Interviewer: The target is a DNA-binding helix-turn-helix protein from Mycolicibacterium, possibly a single domain of it.

Target sequence: MATLAIDRLTEAEAARVASLEELKAILVDAENRDVKREEFSELFALSIRVLELDQESAAKLFKTSRPTISRWAAGLSAPHILGRPAVFRALRKVANDRLRQHTASVVDASA

Starting nanobody, numbered sequentially along the chain: DVQLVESGGGLVQPGGSLRLSCAASESYFGRMTMAWYRQGPGEQRELVAVITSKGTINNADSVKGRFTISRDNAKNMVYLLMSNLRPEDTAVYYCNRGGVQPWGQGTQVTVSS

A model of the two together, with the target as the first chain:
């Protein structure tokens, strides 16, 4: 992510990019350690909001139901502990996709 | 779940000052960008000030030199110190994480002579 691309964004877009980079760093850390249910639910809920994933989109991404997505975000259930890193990795990839979209948008506007 | 609660608004004369507060209940608060937005009557919500997790600050041109955003990570608080207030600063002020739903009720600031 180039500094010049960030400088060309509106202030709102720059704040969004910063939030995505911050979330990505948190997710990279989380996918490489044991994350227990309470922390899983907090990070999952944070990720859904920052990534703007509605329940249907999240259910499709994780091949599960909308009620399950709601329960994960609320701390009422969580995937098996061995499956949690894969959830975080998938969320990190969505964060990367959002960042790429912002970078592509800046480039297109400059052209 | 995360809740952001704005407070500190009120009625103030032009040239006056107010300090807005935003309380967050979330363990990742110190690692996330926070921002203040405002929405005047009949207007779109606009970004006012942003502070990143590393403390980098950016203010909208309309408020530069007058508004100061700050954060206290130990208390999970974000603040907006508004000085030299003008009638055009009249709005509902919101704090938010990255400009995404849901938005809180906000806090009303009214600048009137």
């Amino acid at each position: 992510m180039a500094t010049l691309a960030i400088d060309r964004l509106t202030e709102a877009e720059a704040a969004r990019v910063a939030s995505l980079e911050e979330l990505k760093a948190i997710l990279v850390d989380a996918e490489n350690r044991d994350v227990k249910r309470e922390e899983f639910s907090e990070l999952f809920a944070l990720s859904i909001r920052v990534l703007e994933l509605d329940q249907e989109s999240a259910a499709k991404l994780f091949k599960t139901s909308r009620p399950t997505i709601s329960r994960w975000a609320a701390g009422l259930s969580a995937p098996h502990i061995l499956g949690r890193p894969a959830v975080f990795r998938a969320l990190r990839k969505v964060a990367n996709d959002r960042l790429r979209q912002h970078t592509a948008s800046v480039v297109d506007a400059s052209a | 779940d995360v809740q952001l609660v704005e407070s500190g608004g009120g009625l103030v004369q032009p040239g006056g000052s107010l300090r807005l507060s935003c309380a967050a209940s979330e363990s990742y608060f110190g690692r996330m960008t926070m921002a203040w937005y405002r929405q005047g009557p009949g207007e779109q919500r606009e970004l006012v000030a942003v502070i990143t997790s590393k403390g980098t600050i950016n203010n909208a041109d309309s408020v530069k030199g007058r508004f100061t955003i700050s954060r206290d990570n130990a208390k999970n608080m974000v603040y907006l110190l508004m000085s030299n207030l003008r009638p055009e600063d009249t709005a509902v002020y919101y704090c938010n994480r990255g400009g995404v739903q849901p938005w809180g009720q906000g806090t009303q600031v009214t600048v009137s002579s």

Designer: All structures and outcomes here are computed predictions, and none rests on a binding measurement.

Interviewer: The first step is S53F, in the nanobody's CDR2. What happens?

Designer: It is expected to reduce affinity. Ser53 hydrogen-bonds to the target's Glu22 through both backbone and side chain. Phenylalanine keeps the backbone bond and still touches Glu22, but has no hydroxyl to offer the carboxylate, which probably explains the loss.

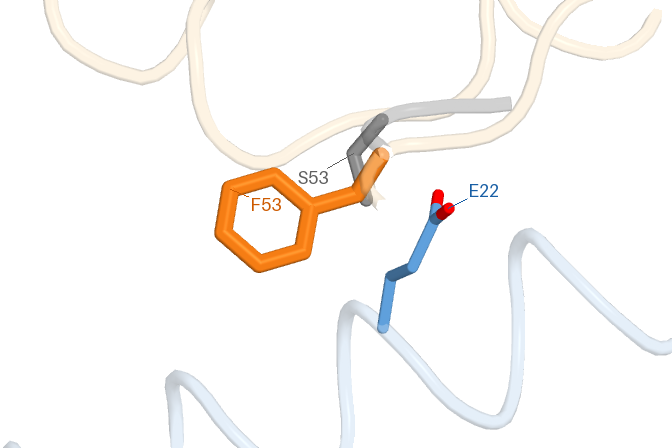
S53F beside the target's Glu22, with the old side chain gray, the new one orange and target residues blue. Each close-up shows one of several predicted models, with close polar atoms joined by dashes; the text goes by what most predictions agree on, which may be fewer bonds.

Interviewer: What about Y28L with R31L, both in CDR1?

Designer: The modelled interface deteriorates sharply. In the parent sequence, Tyr28 lies against the target's Ile26, Glu42, Leu43 and Leu46 and hydrogen-bonds to Glu39, while Arg31 also rests on Ile26. The double mutant cannot be placed reliably, so there are no new contacts to interpret.

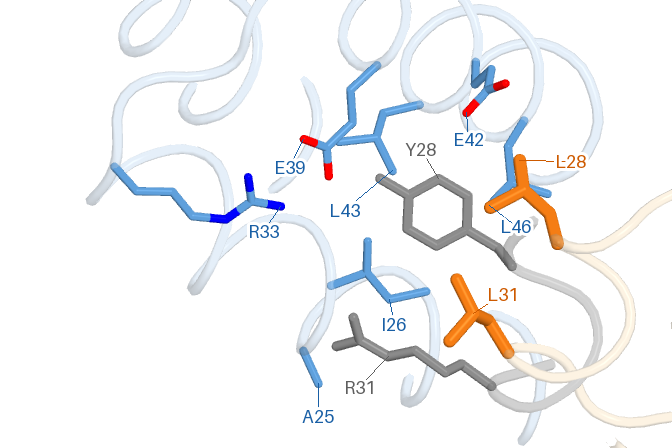
Y28L and R31L, with target residues including Ile26, Glu39, Glu42 and Leu46.

Interviewer: And Y28F together with V100Y in CDR3?

Designer: This pair is expected to enhance affinity and becomes the parent sequence. Phe28 gives up the bond to the target's Glu39 but keeps the ring's packing. Val100 touched the target's Arg49 and Glu52; Tyr100 spans Arg16, Ser19, Val50 and Glu52 and hydrogen-bonds to that valine's backbone. The binder's Gly99 also gains a backbone bond to Arg16. Broader CDR3 coverage may be the reason, though the mutations arrive together.

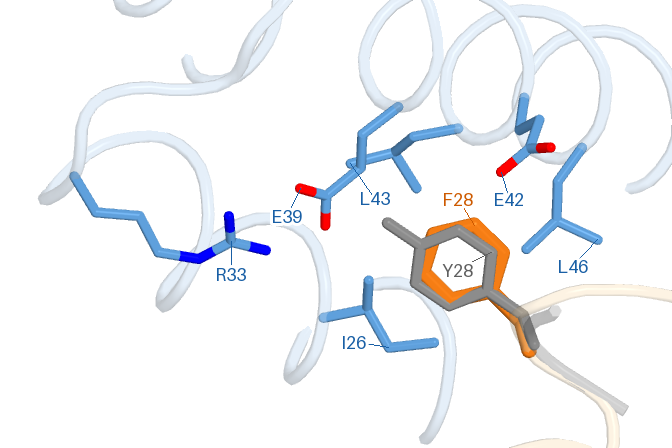
Y28F, with the target's Ile26, Glu39, Glu42, Leu43 and Leu46.

Interviewer: How does T33G in CDR1 fare with P102R in CDR3?

Designer: Predicted affinity falls steeply, and no dependable binding geometry emerges. Thr33 holds the target's Glu22 by backbone and side-chain hydrogen bonds, while Pro102 only grazes Arg49. Glycine removes the hydroxyl and arginine brings positive charge near Arg49, so either could be responsible.

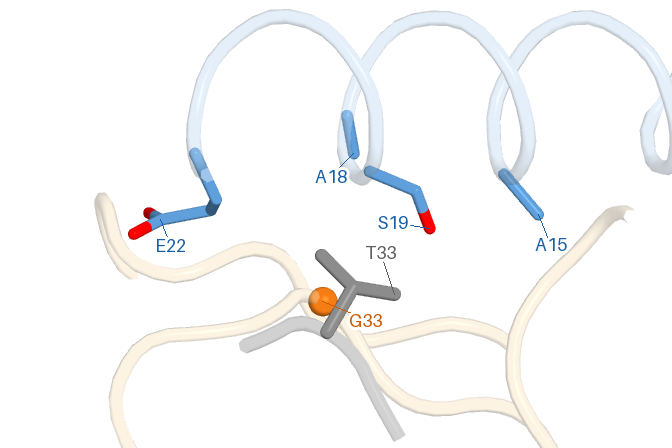
T33G, with the target's Ala15, Ala18, Ser19 and Glu22.

Interviewer: What follows from R97Q and G98Y in CDR3?

Designer: The modelled interface deteriorates. Arg97 touched the target's Leu46 but sat near the like-charged Arg49, to which Gln97 now hydrogen-bonds. Gly98 made little contact, whereas Tyr98 meets the target's Ala15 and Arg16 and bonds to the Ala12 backbone. However, the binder's Gly99 loses its bond to Arg16, so the ring may disturb the loop.

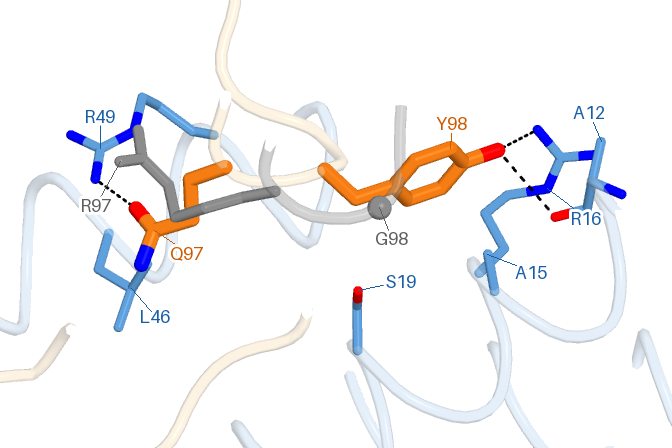
R97Q and G98Y, with target residues including Ala12, Ala15, Arg16 and Arg49.

Interviewer: Suppose both become tryptophan, R97W and G98W?

Designer: That is expected to reduce affinity greatly. The model finds no convincing arrangement for the complex. Two bulky rings side by side, one replacing a glycine close to the target's Ala15, Arg16 and Ser19, may be more than the loop can accommodate.

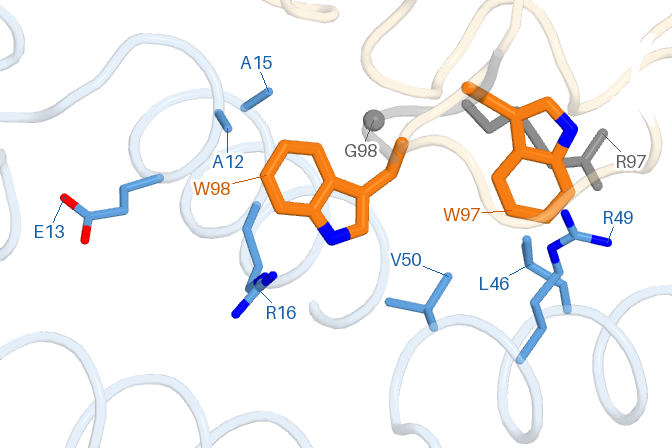
R97W and G98W, with target residues including Ala15, Arg16, Leu46 and Arg49.

Interviewer: What does M32L do on its own, in CDR1?

Designer: It is expected to reduce affinity. Met32 reaches the target's Ser19 and Leu46, but leucine keeps only Leu46. Both side chains are hydrophobic, so methionine's length and flexibility seem to matter in bridging these helical positions.

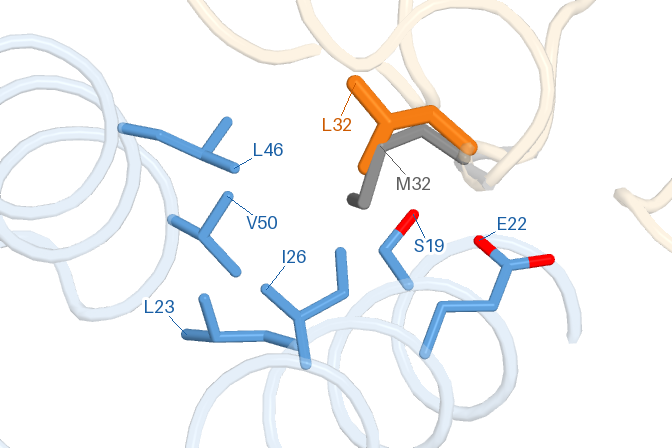
M32L, with target residues including Ser19, Glu22 and Leu46.

Interviewer: And G99R with Y100F, in CDR3?

Designer: Here the modelled interface deteriorates severely. Gly99's backbone bond to the target's Arg16 disappears, and Arg99 merely brushes Ala12. Phe100 keeps the target's Val50 and Glu52 and adds Arg49, but loses Arg16, Ser19 and the hydrogen bond. Both mutations give up polar contacts, and their shares cannot be separated.

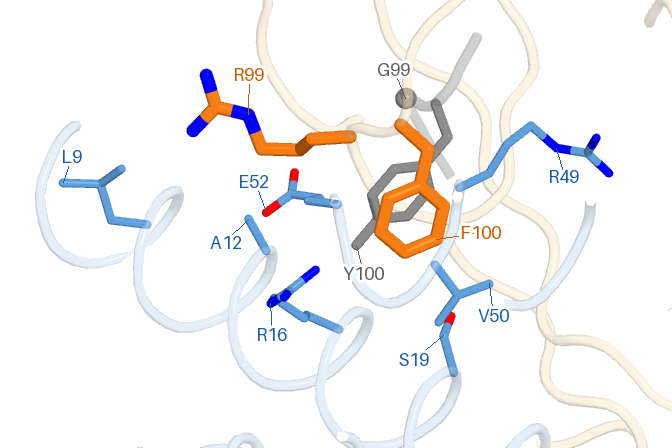
G99R and Y100F, with target residues including Arg16, Ser19, Val50 and Glu52.

Interviewer: What comes of R97N with Y100V?

Designer: A large reduction in affinity is expected. Asn97 trades contact with the target's Leu46 for hydrogen bonds to Arg49. Val100 touches Arg16, Arg49 and Glu52 but no longer reaches the target's Ser19 or Val50. The Gly99 bond to Arg16 and Phe28's contact with Ile26 also go, and the new bonds apparently cannot compensate.

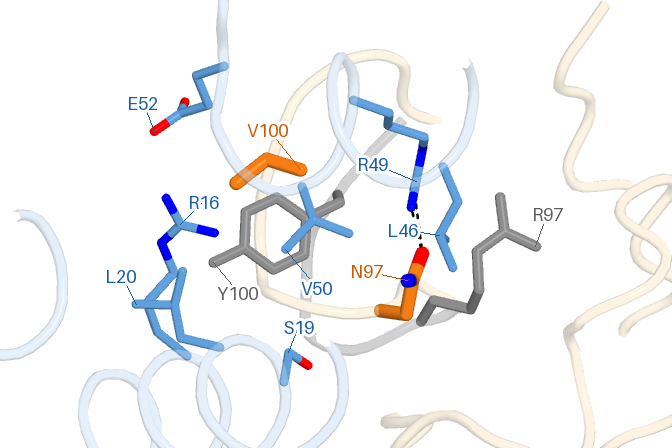
R97N and Y100V, with target residues including Arg16, Arg49, Val50 and Glu52.

Interviewer: Next is V50F, in the nanobody's CDR2.

Designer: The modelled interface improves, and Phe50 joins the parent sequence. Valine touched only the target's Ala15, while the ring covers Ala14 as well. Alanines leave a low, nonpolar patch on a helix, which plausibly suits a flat hydrophobic side chain.

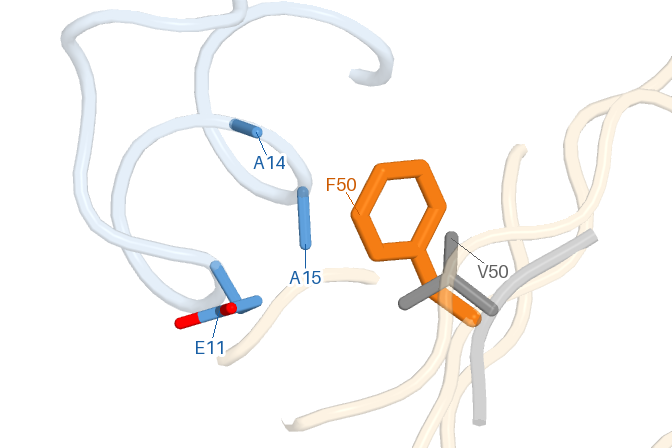
V50F, with the target's Glu11, Ala14 and Ala15.

Interviewer: What about F28I combined with R97Q?

Designer: They are expected to enhance affinity, and both enter the parent sequence. Ile28 keeps the target's Glu42 and Leu46 but lets go of Ile26 and Leu43. Gln97 leaves Leu46 and hydrogen-bonds to Ser19. The binder's Thr33 gains contact with Ala15, while its Ser27 loses a bond to Glu42. With losses beside gains, the contacts give no clear explanation. Still, R97Q's earlier setback may have come from its partner, G98Y.

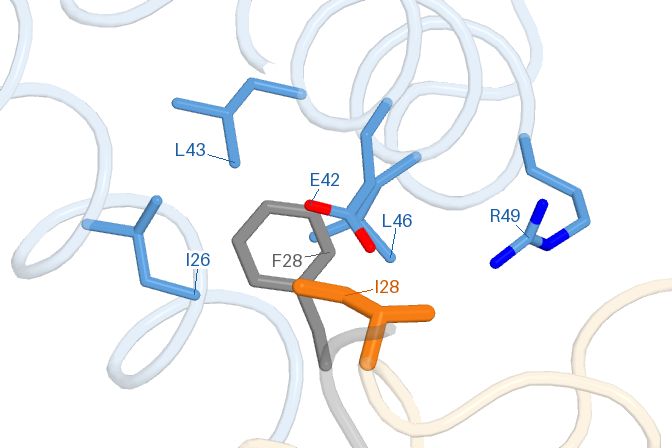
F28I, with the target's Ile26, Glu42, Leu43 and Leu46.

Interviewer: How do M32Q and F50W compare with that?

Designer: Predicted affinity drops a long way. Met32 touched the target's Ser19, Glu22 and Leu46, and the polar glutamine retains only Leu46, as leucine did. Trp50 covers the same alanines as phenylalanine, so its bulk adds no partner. The binder's Ile28, Thr33 and Leu47 each lose contact too, suggesting a shifted fit.

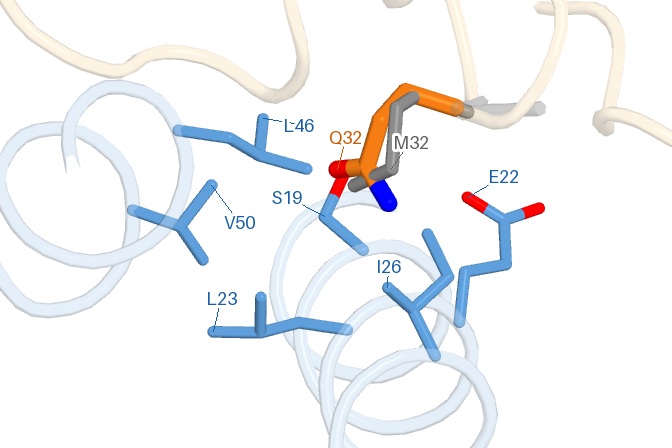
M32Q, with target residues including Ser19, Glu22 and Leu46.

Interviewer: And F50N with N58Y, both in CDR2?

Designer: The modelled interface deteriorates markedly. Asn50 gives up the ring's cover of the target's Ala14 and Ala15, only skimming Glu11 and Ala15. Asn58 was marginally in touch with Glu11, and Tyr58 finds no lasting partner. The binder's Leu47 also leaves Ala12. A small polar side chain probably serves this alanine patch poorly.

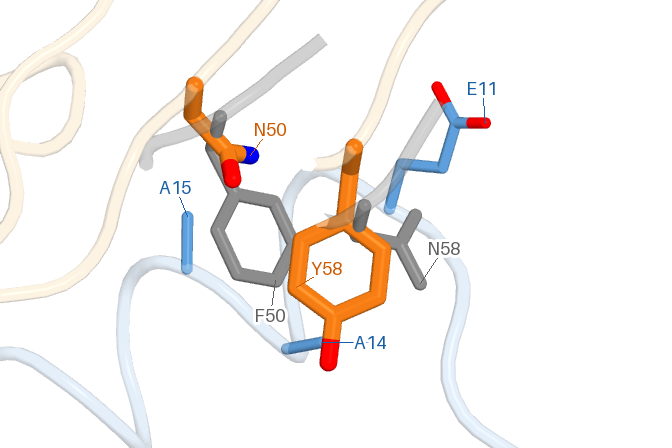
F50N and N58Y, with the target's Glu11, Ala14 and Ala15.

Interviewer: What happens with I28V and T33M in CDR1?

Designer: The pair is expected to reduce affinity. The shorter Val28 hardly reaches the target's Glu42 and Leu46. Met33 spreads over Ala15, Ala18 and Ser19 but loses threonine's side-chain bond to Glu22. The binder's Arg31 gains a salt bridge to Glu39, yet Gln97 and Tyr100 lose hydrogen bonds. The additions seem not to repay the losses.

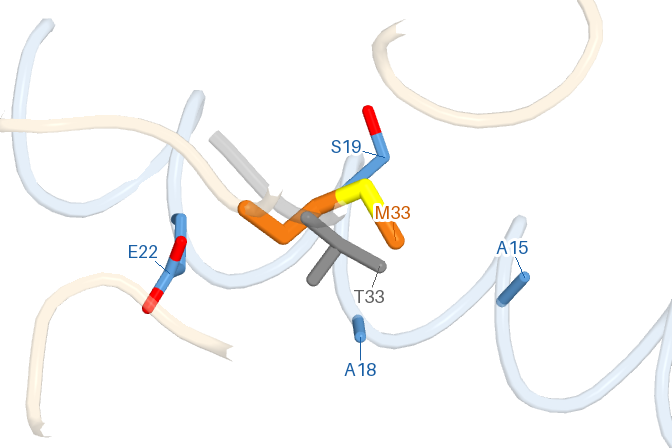
T33M, with the target's Ala15, Ala18, Ser19 and Glu22.

Interviewer: Then R31K with Y100V?

Designer: Affinity is expected to decline. Lys31 rests on the target's Ile26 just as arginine did. Tyr100 bonded to the Arg16 backbone and lay across the target's Arg16, Ser19, Val50 and Glu52, whereas valine touches just Arg49 and Glu52. Gly99 again loses its bond to Arg16. That points toward position 100, without clearing the lysine.

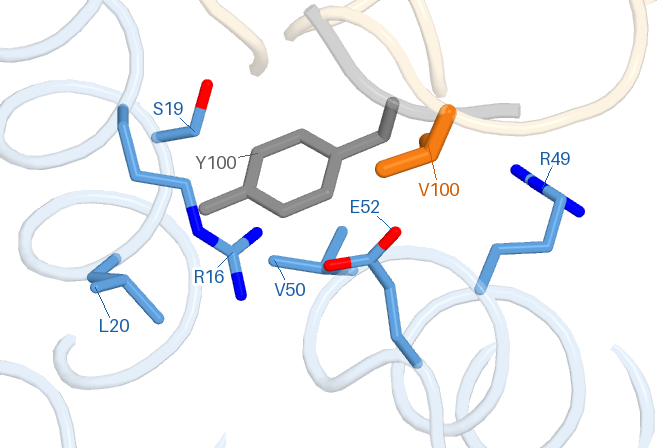
Y100V, with target residues including Arg16, Ser19, Val50 and Glu52.

Interviewer: What about I28R with Q101E in CDR3?

Designer: The modelled interface deteriorates substantially. Arg28 forms salt bridges with the target's Glu39 and Glu42 and touches Leu43, but abandons Leu46. Glu101, like the glutamine, has scant contact with Arg49. Further away, Gln97's bond to Ser19 and Tyr100's to Arg16 are lost. Matching charges apparently cannot make up for that.

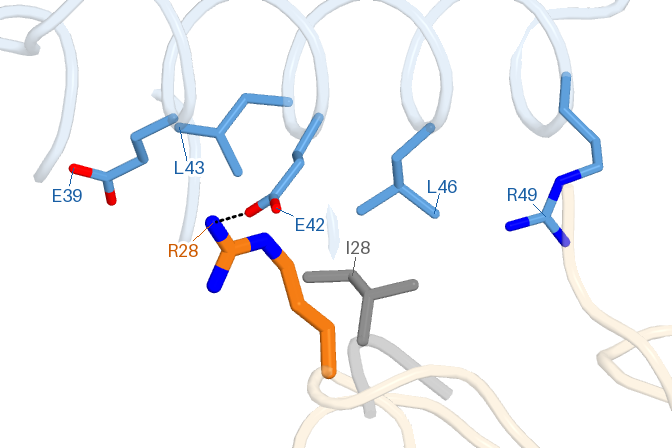
I28R, with target residues including Glu39, Glu42, Leu43 and Leu46.

Interviewer: Which design comes out best overall?

Designer: The parent sequence left by F28I and R97Q. Relative to the start it carries Y28I, V50F, R97Q and V100Y. Its interface is confidently modelled, and its predicted affinity is much higher.

Final sequence: DVQLVESGGGLVQPGGSLRLSCAASESIFGRMTMAWYRQGPGEQRELVAFITSKGTINNADSVKGRFTISRDNAKNMVYLLMSNLRPEDTAVYYCNQGGYQPWGQGTQVTVSS

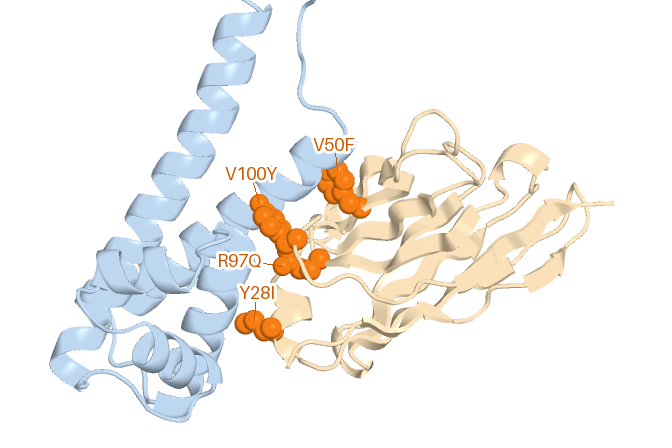
The final complex, with the target pale blue, the binder pale orange and side chains that differ from the start as orange spheres.

Interviewer: So what does this target want from a binder?

Designer: The predictions favor hydroxyls at binder positions 33 and 53 for the target's Glu22, a flexible methionine at 32 between Ser19 and Leu46, and phenylalanine at 50 over Ala14 and Ala15. Position 28 does best with a hydrophobic side chain that reaches Leu46. In CDR3, they favor Gln97 bonding to the target's Ser19, glycines at 98 and 99 whose backbones meet Arg16, and Tyr100 stretching from Arg16 to Glu52.

They disfavor bulk at those glycines, small polar residues on the alanine patch, and new packing or salt bridges that cost existing hydrogen bonds. The evidence is clearest at binder positions 32, 50 and 53, where single mutations isolate the effect; the rest is inferred from pairs.